# A nanobody against a DUF4258 domain-containing protein

A tryptophan on a strand is the landmark of this site on a DUF4258 domain-containing protein from Microbacteriaceae. The surface also takes in aliphatic strand residues, several loops and the C-terminal tail.

Target sequence: MRKLAAQNRADYREHDPVRSAAHERALDTIRDGTAQRAIRAGNIPAYLTSVPIAGRPDDIIVWELIHEPEGDRAIILWLGPLDPL

Starting nanobody: QVQLVESGGGSVQAGGSLRLSCAASGTDFIPLLPGWFRQAPGKEREGVAALDTPSGKTYYADSVKGRFTVSLDNAKNTVYLQMNSLKPEDTALYYCAADVLESDSSGRLVIRKYWGQGTQVTVSA

Computed backbone of the complex, before any changes:
């Protein structure tokens, strides 16, 4: 997990338990390989997973899949809210 | 670099319709939250409509719900705002905006917000 994503995750754990719980559920689906992956446009090698949060707009997790000899590994590049309005 | 260009503004009588377009161009980018904002003279800019591209969810200001529809043509990288049942209160400069996933100069992925120049919508009684 990249430094900014880890900082955001830790901040939510401390200050926003509803957001933190939603992110932890979404991160679990990425670890389990069950996460829904949005198809991206362009040349950016990243997957997008929406984070549903009760009563709030969805957050997003940006991550990549690294193919290694012992299996695939997910790296979380960024996570947090988008402000739709 | 990403560039957003609006079109489709103009003058219409109350009860009429307009469709705004916002074409996105550039290299190595993914629009995450394309949407529309507006600013009337002497007022703060306000969010009107947005589309979350990963989930397909749409968001609207209460003042426009049921009248305005945001949509995306992914093949053209173009977001639309269909405005129906227009009111004089909808008179404003309308801006396209998008949160965009892109690479910075060091190769890191970042999210940045881009704005168009705006297109005028005028609704007469």
């Amino acid at each position: 997990m990249r430094k900014l994503a880890a900082q955001n995750r830790a901040d939510y754990r401390e200050h926003d338990p509803v957001r933190s719980a939603a992110h932890e559920r979404a991160l679990d689906t990425i670890r389990d390989g069950t996460a829904q992956r949005a198809i991206r446009a362009g040349n950016i090698p990243a997957y997008l997973t929406s984070v549903p949060i009760a009563g709030r707009p969805d957050d997003i997790i940006v991550w990549e899949l690294i193919h290694e000899p012992e299996g695939d590994r997910a790296i979380i590049l960024w996570l947090g809210p988008l402000d739709p309005l | 670099q990403v560039q957003l260009v609006e079109s489709g503004g103009g003058s219409v009588q109350a009860g009429g319709s307009l469709r705004l377009s916002c074409a996105a161009s550039g290299t190595d980018f993914i629009p995450l939250l394309p949407g529309w904002f507006r600013q009337a003279p002497g007022k703060e800019r306000e969010g009107v409509a947005a589309l979350d591209t990963p989930s397909g969810k749409t968001y609207y200001a209460d003042s426009v719900k049921g009248r305005f529809t945001v949509s995306l043509d992914n093949a053209k990288n173009t977001v639309y705002l269909q405005m129906n049942s227009l009111k004089p209160e909808d008179t404003a400069l309308y801006y396209c905006a998008a949160d965009v996933l892109e690479s910075d100069s060091s190769g890191r992925l970042v999210i940045r917000k881009y704005w168009g120049q705006g297109t005028q919508v005028t609704v007469s009684a």

All structures and outcomes here were predicted computationally, and none was checked by experiment. Numbering is sequential along each chain, without an antibody scheme.

At the start, the binder's CDR1 stretched from target R40 and N43 across L48 to the tail. CDR2 met target L48, D58 and P84, while CDR3 covered target I44, V62, L77 and W78. Every swap was made in the binder, on the best design so far, called the parent sequence.

## The tail and the tryptophan strand

The first mutant combined L to I at position 33 with K to R at position 57. With both in place, predicted binding was weaker than for the parent sequence. L33 in CDR1 had rested on target L82, D83 and P84, and K57 in CDR2 had formed a salt bridge with target D58. Both swaps were conservative, yet the mutant could not be placed reliably, and neither could be singled out.

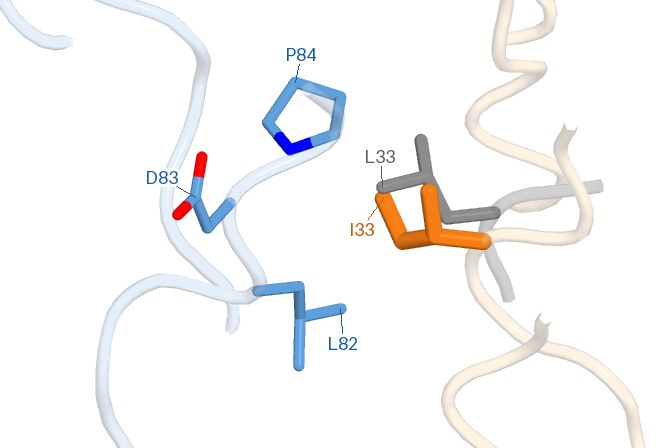
L to I at position 33, with the old side chain gray, the new one orange, and target L82, D83 and P84 blue. Only one of the repeated predictions is pictured each time, with dashes for its possible hydrogen bonds; the description keeps to bonds found in a majority of the models.

Swapping I to V at position 111 was predicted to hurt binding badly. This CDR3 isoleucine had leaned against target W78, and with valine no dependable pose emerged. Valine is one carbon smaller, so it may have covered the indole ring less well.

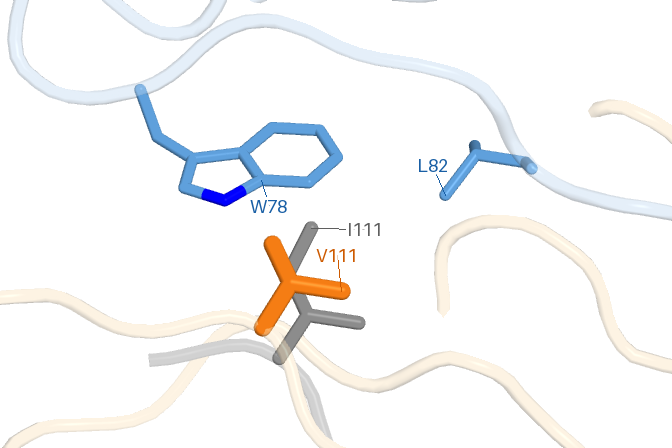
I to V at position 111, beside target W78 and L82.

A mutant carrying S to W at position 55 and L to W at position 109 was compared with the parent sequence, and its modelled binding was judged worse. Binder S55 had only grazed target S50 and D58, whereas L109 had sat against target I44 and L77. Either tryptophan could have been too bulky, but the pose was too uncertain to tell.

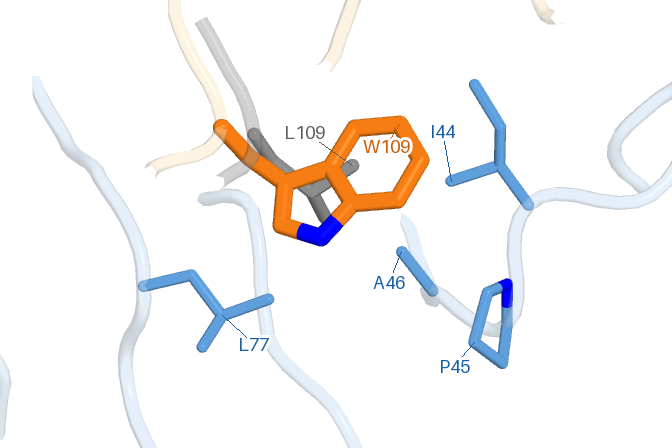
L to W at position 109, laid onto the earlier design's pose, with target I44, P45, A46 and L77.

With L to V at position 109, computed binding was far weaker than for the parent sequence. No convincing arrangement replaced the leucine's packing against target I44 and L77. In this background, the shorter side chain perhaps gave CDR3 too little purchase.

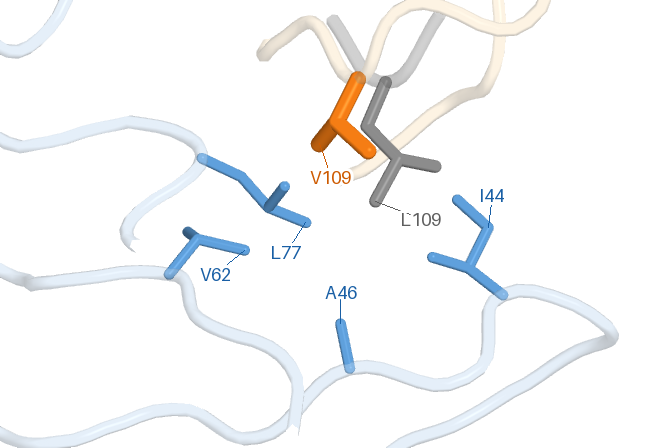
L to V at position 109, near target I44, A46, V62 and L77.

## Around target A41 and L48

Changing I to R at position 30 together with P to H at position 54 hurt predicted binding severely. Binder I30 had touched target R40, A41 and I44, and P54 had lain on target L48 and I60. The mutant had no trustworthy pose. Larger, polar side chains plausibly suited these mostly nonpolar contacts poorly, though their effects were not separated.

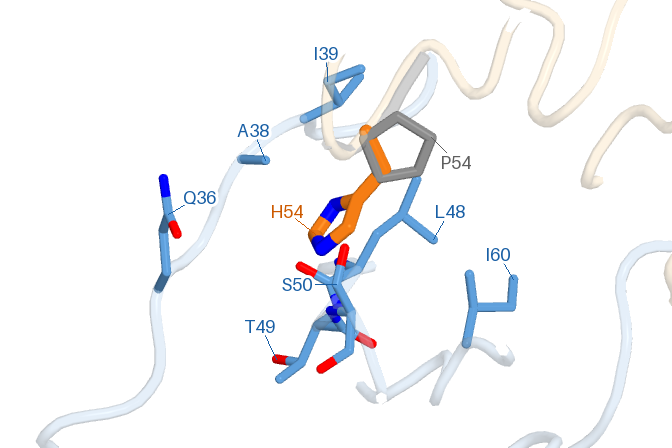
P to H at position 54, with target I39, L48, S50 and I60 among its neighbours.

The mutant with F to L at position 29 was judged a far worse binder than the parent sequence in the prediction. F29 in CDR1 had merely brushed target A41 and I44, and the leucine version could not be positioned with confidence. Such slight contacts did not explain the loss; the ring may have supported the loop's shape.

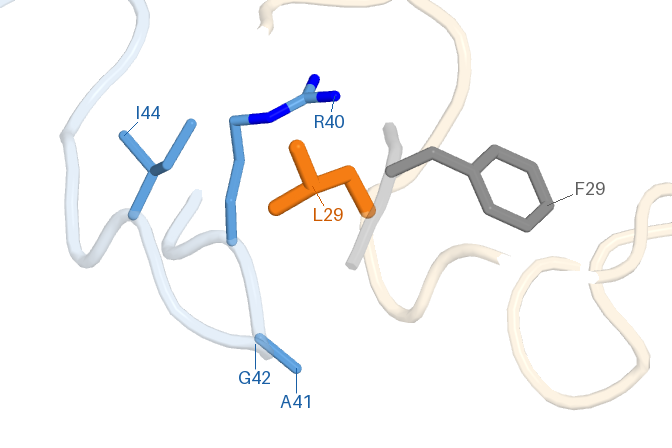
F to L at position 29, alongside target R40, A41, G42 and I44.

## The target's termini and the strand under CDR2

The next mutant, still built on the starting design, paired D to Y at position 99 with R to E at position 108. With these in place, predicted binding was stronger. Y99 kept the aspartate's contact with target L82 and added a hydrogen bond to the backbone of target D83. R108 had lacked a steady partner, whereas E108 lay against target K3 and hydrogen-bonded to the backbone of target L4.

An aromatic ring suits a leucine neighbour, and an acid suits a basic N-terminus, so either CDR3 swap could have helped. Contacts also shifted elsewhere, with binder F29 meeting target I44 as I30 and L101 left it. This mutant became the parent sequence.

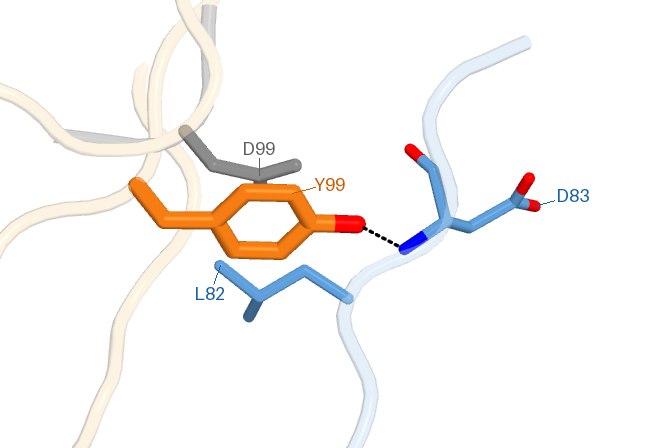
D to Y at position 99, next to target L82 and D83.

The swap of P to V at position 54 helped modelled binding. Proline had by then been touching target L48, T49 and S50, and valine kept L48 and S50. Binder I30 and L109 gained packing on target I44, while F29 lost it and binder D52 and S55 lost hydrogen bonds to target S50. Valine may have let CDR2 settle differently while staying nonpolar. It was carried forward.

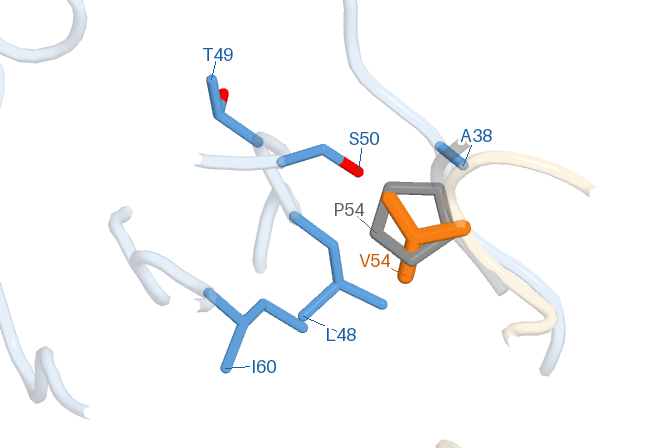
P to V at position 54, facing target L48, T49, S50 and I60.

## CDR3 along target L77 and W78

Set against this new parent sequence, the mutant with I to V at position 111 was judged worse in computed binding. Valine still reached target W78, although binder V54 lost target S50 and E108 picked up packing on target R2. Simply touching the tryptophan was apparently not enough to match isoleucine.

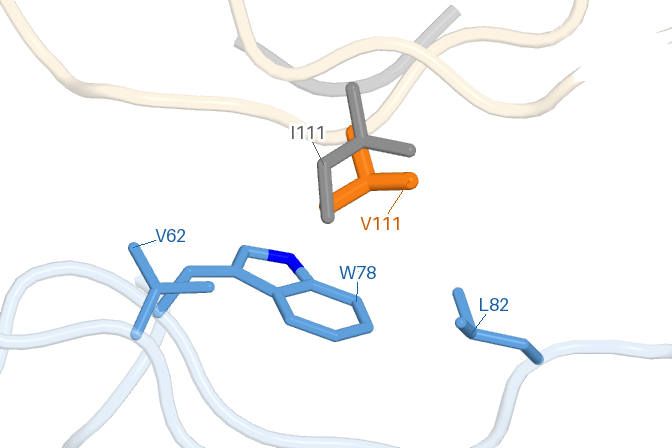
I to V at position 111, with target V62, W78 and L82.

With L to F at position 33 and I to R at position 111, binding was predicted to be far weaker. F33 retained target L82 and P84, and R111 kept target W78 while adding L82 and a hydrogen bond to the P81 backbone. Elsewhere, however, binder D28 lost its hydrogen bond to target N43, and Y59 let go of target D58 and L85. One or both larger residues may have nudged the binder out of register.

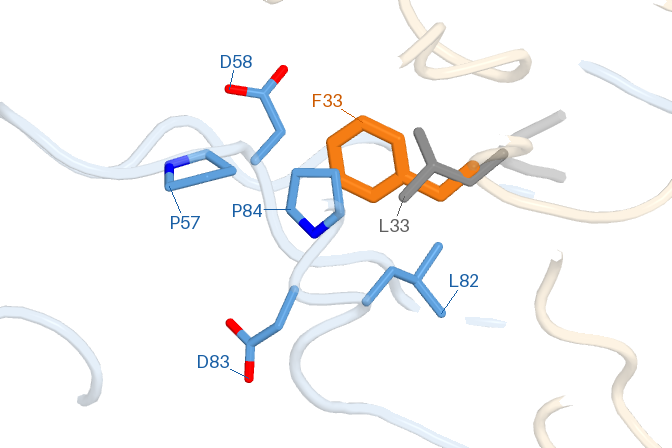
L to F at position 33, near target P57, D58, L82, D83 and P84.

Changing L to V at position 109 was roughly neutral for predicted binding this time. Valine held the same partners, target I44 and L77. The swaps adopted since its earlier test had perhaps made the interface more forgiving. The parent sequence kept leucine.

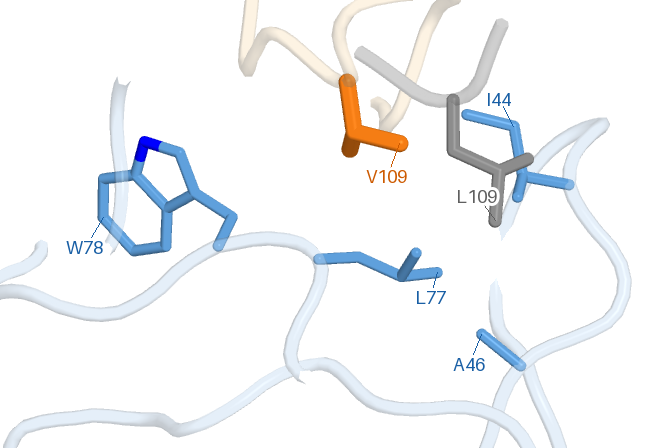
L to V at position 109, beside target I44, A46, L77 and W78.

## The target's D58 loop, termini and tryptophan

The mutant with Y to T at position 59 was judged far worse than the parent sequence in modelled binding. This CDR2 tyrosine had packed against target P57, P84 and L85 and hydrogen-bonded to the backbone of target D58. Threonine kept only P84 and L85, apparently too short to span tail and loop.

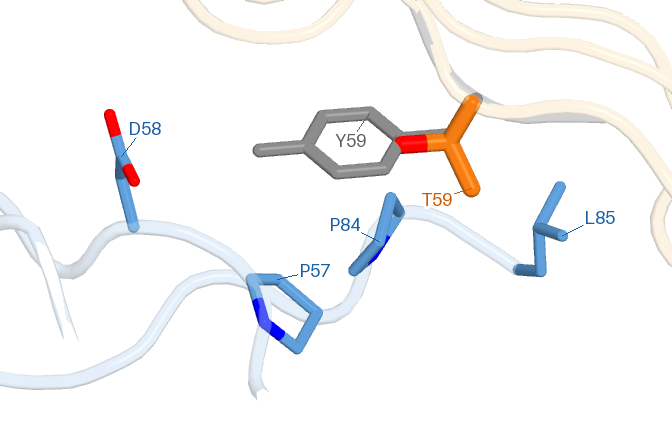
Y to T at position 59, with target P57, D58, P84 and L85.

With E to M at position 108 and I to V at position 111, computed binding was weaker. In the parent sequence, E108 now formed a salt bridge with target R2, which methionine replaced with simple packing. V111 stayed on target W78. Since that valine had been unfavourable alone, the salt bridge's worth remained unclear.

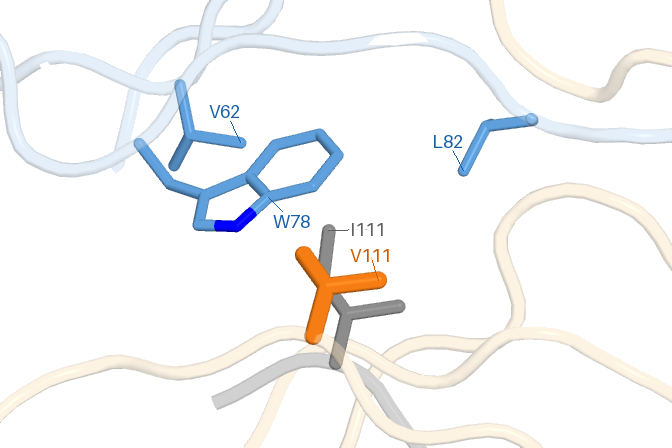
I to V at position 111, shown against target V62, W78 and L82.

Swapping Y to G at position 59 was predicted to hurt binding greatly. Glycine removed the whole side chain linking the target's D58 loop to its tail, and no reliable pose remained. Extra backbone flexibility may have added to the cost.

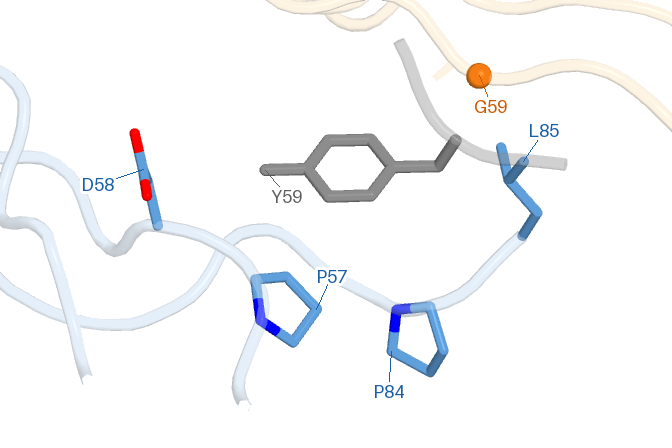
Y to G at position 59, beside target P57, D58, P84 and L85.

When the mutant with S to V at position 55 was weighed against the parent sequence, its predicted binding came out worse. Like serine, valine only skimmed target S50 and D58, and it also brushed target Q36. The contacts did not explain the drop, though this polar edge may prefer a small polar residue.

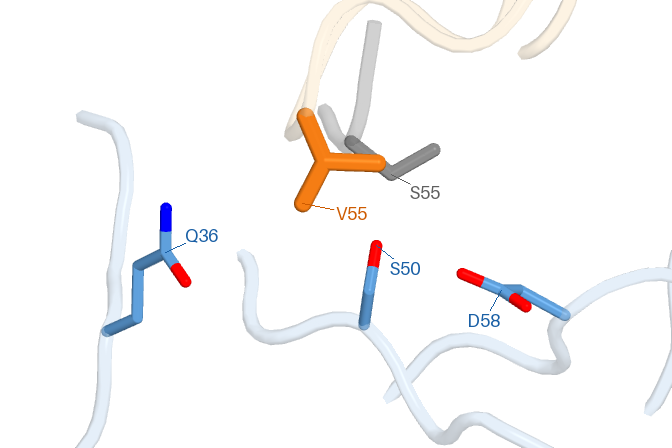
S to V at position 55, near target Q36, S50 and D58.

With Y to M at position 59, modelled binding was far weaker. Of the tyrosine's partners, methionine retained just target P84. A flexible hydrophobic chain seemed no substitute for a flat ring tipped with a hydroxyl.

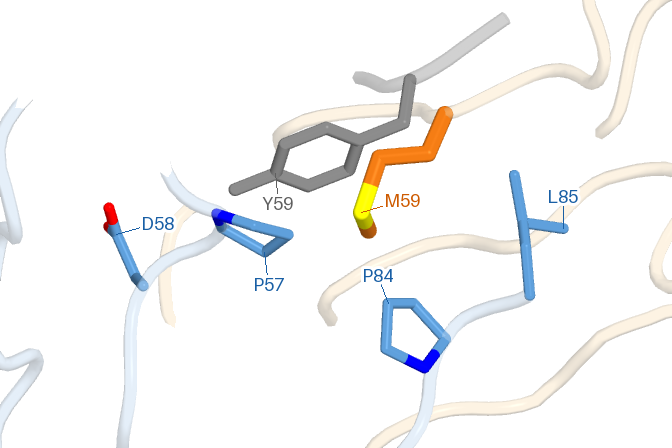
Y to M at position 59, among target P57, D58, P84 and L85.

## The target loops facing CDR1 and CDR2

The change of D to I at position 28 hurt computed binding. Aspartate had hydrogen-bonded to target N43, which an isoleucine side chain cannot do, and I28 hardly reached target G42 and N43. Binder I30 and L109 also slipped off target I44, suggesting that the polar contact had helped to align this region.

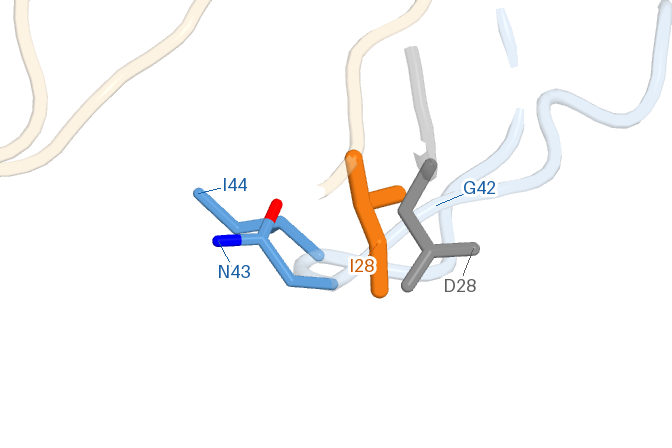
D to I at position 28, by target G42, N43 and I44.

The mutant with I to F at position 30 was compared with the parent sequence, and its predicted binding was judged better. Isoleucine had touched target R40, A41, I44 and L48, while phenylalanine rested only on A41 and L48. The ring may have fitted that nonpolar patch more snugly, though the contacts alone did not show why. F30 joined the parent sequence.

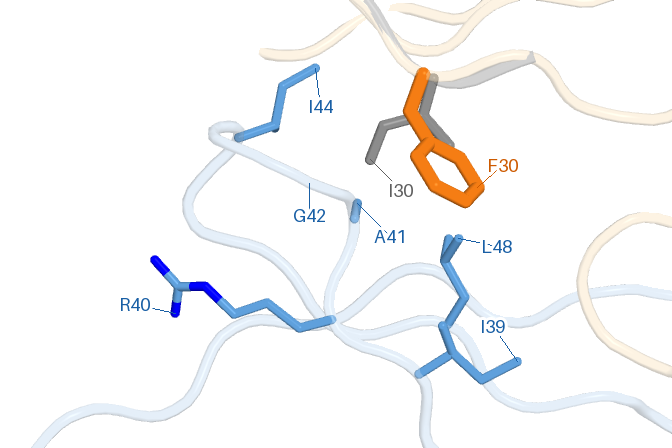
I to F at position 30, with target R40, A41, I44 and L48.

With F to I at position 29 and Y to G at position 59, binding was expected to be far weaker. Binder F29 had been in glancing contact with target I44, Y59 had still bridged the target's loop and tail, and the mutant gave no credible pose. The glycine had been very costly alone, so the isoleucine's share was unknown.

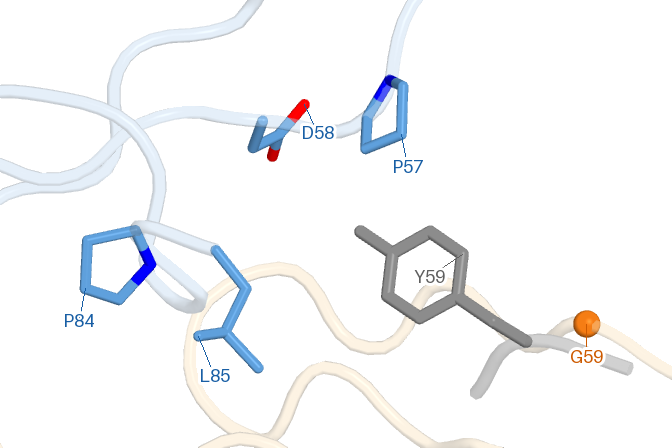
Y to G at position 59, facing target P57, D58, P84 and L85.

## The whole interface

The best design carried I to F at position 30, P to V at position 54, D to Y at position 99 and R to E at position 108. Its predicted binding was far better than the starting design's, with moderate confidence in the modelled interface.

Final nanobody: QVQLVESGGGSVQAGGSLRLSCAASGTDFFPLLPGWFRQAPGKEREGVAALDTVSGKTYYADSVKGRFTVSLDNAKNTVYLQMNSLKPEDTALYYCAAYVLESDSSGELVIRKYWGQGTQVTVSA

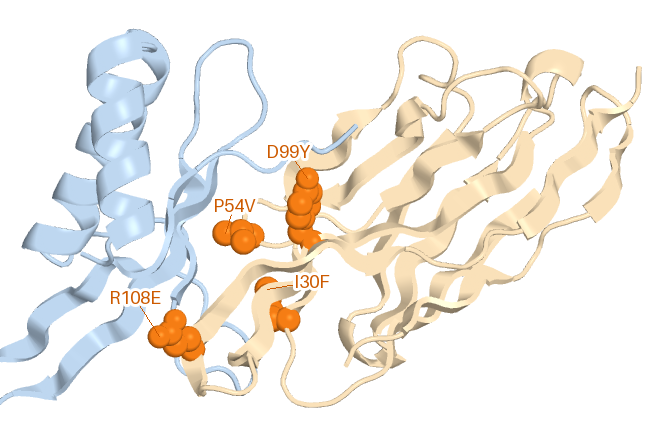
The final complex, with the target pale blue, the binder pale orange and side chains that differ from the start as orange spheres.

The predictions favoured a broad nonpolar face with polar contacts at its edges. They preferred phenylalanine at binder position 30 and valine at 54 over target L48, and isoleucine at 111 against target W78. Leucine at 109 suited target I44 and L77, with valine tolerated only in an improved background. The clearest requirement was tyrosine at 59, joining the target's D58 loop to its tail.

Around that core, the predictions favoured aspartate at binder position 28 near target N43, phenylalanine at 29 and serine at 55. Binder Y99 and E108, facing the target's tail and basic N-terminus, were supported as a pair, while L33 and K57 were never tested singly. The swaps to avoid were those that removed the ring at 29 or 59, shortened 111, or made 28 or 55 hydrophobic. Mutants that put arginine on the nonpolar patches also fared badly, though always alongside another swap.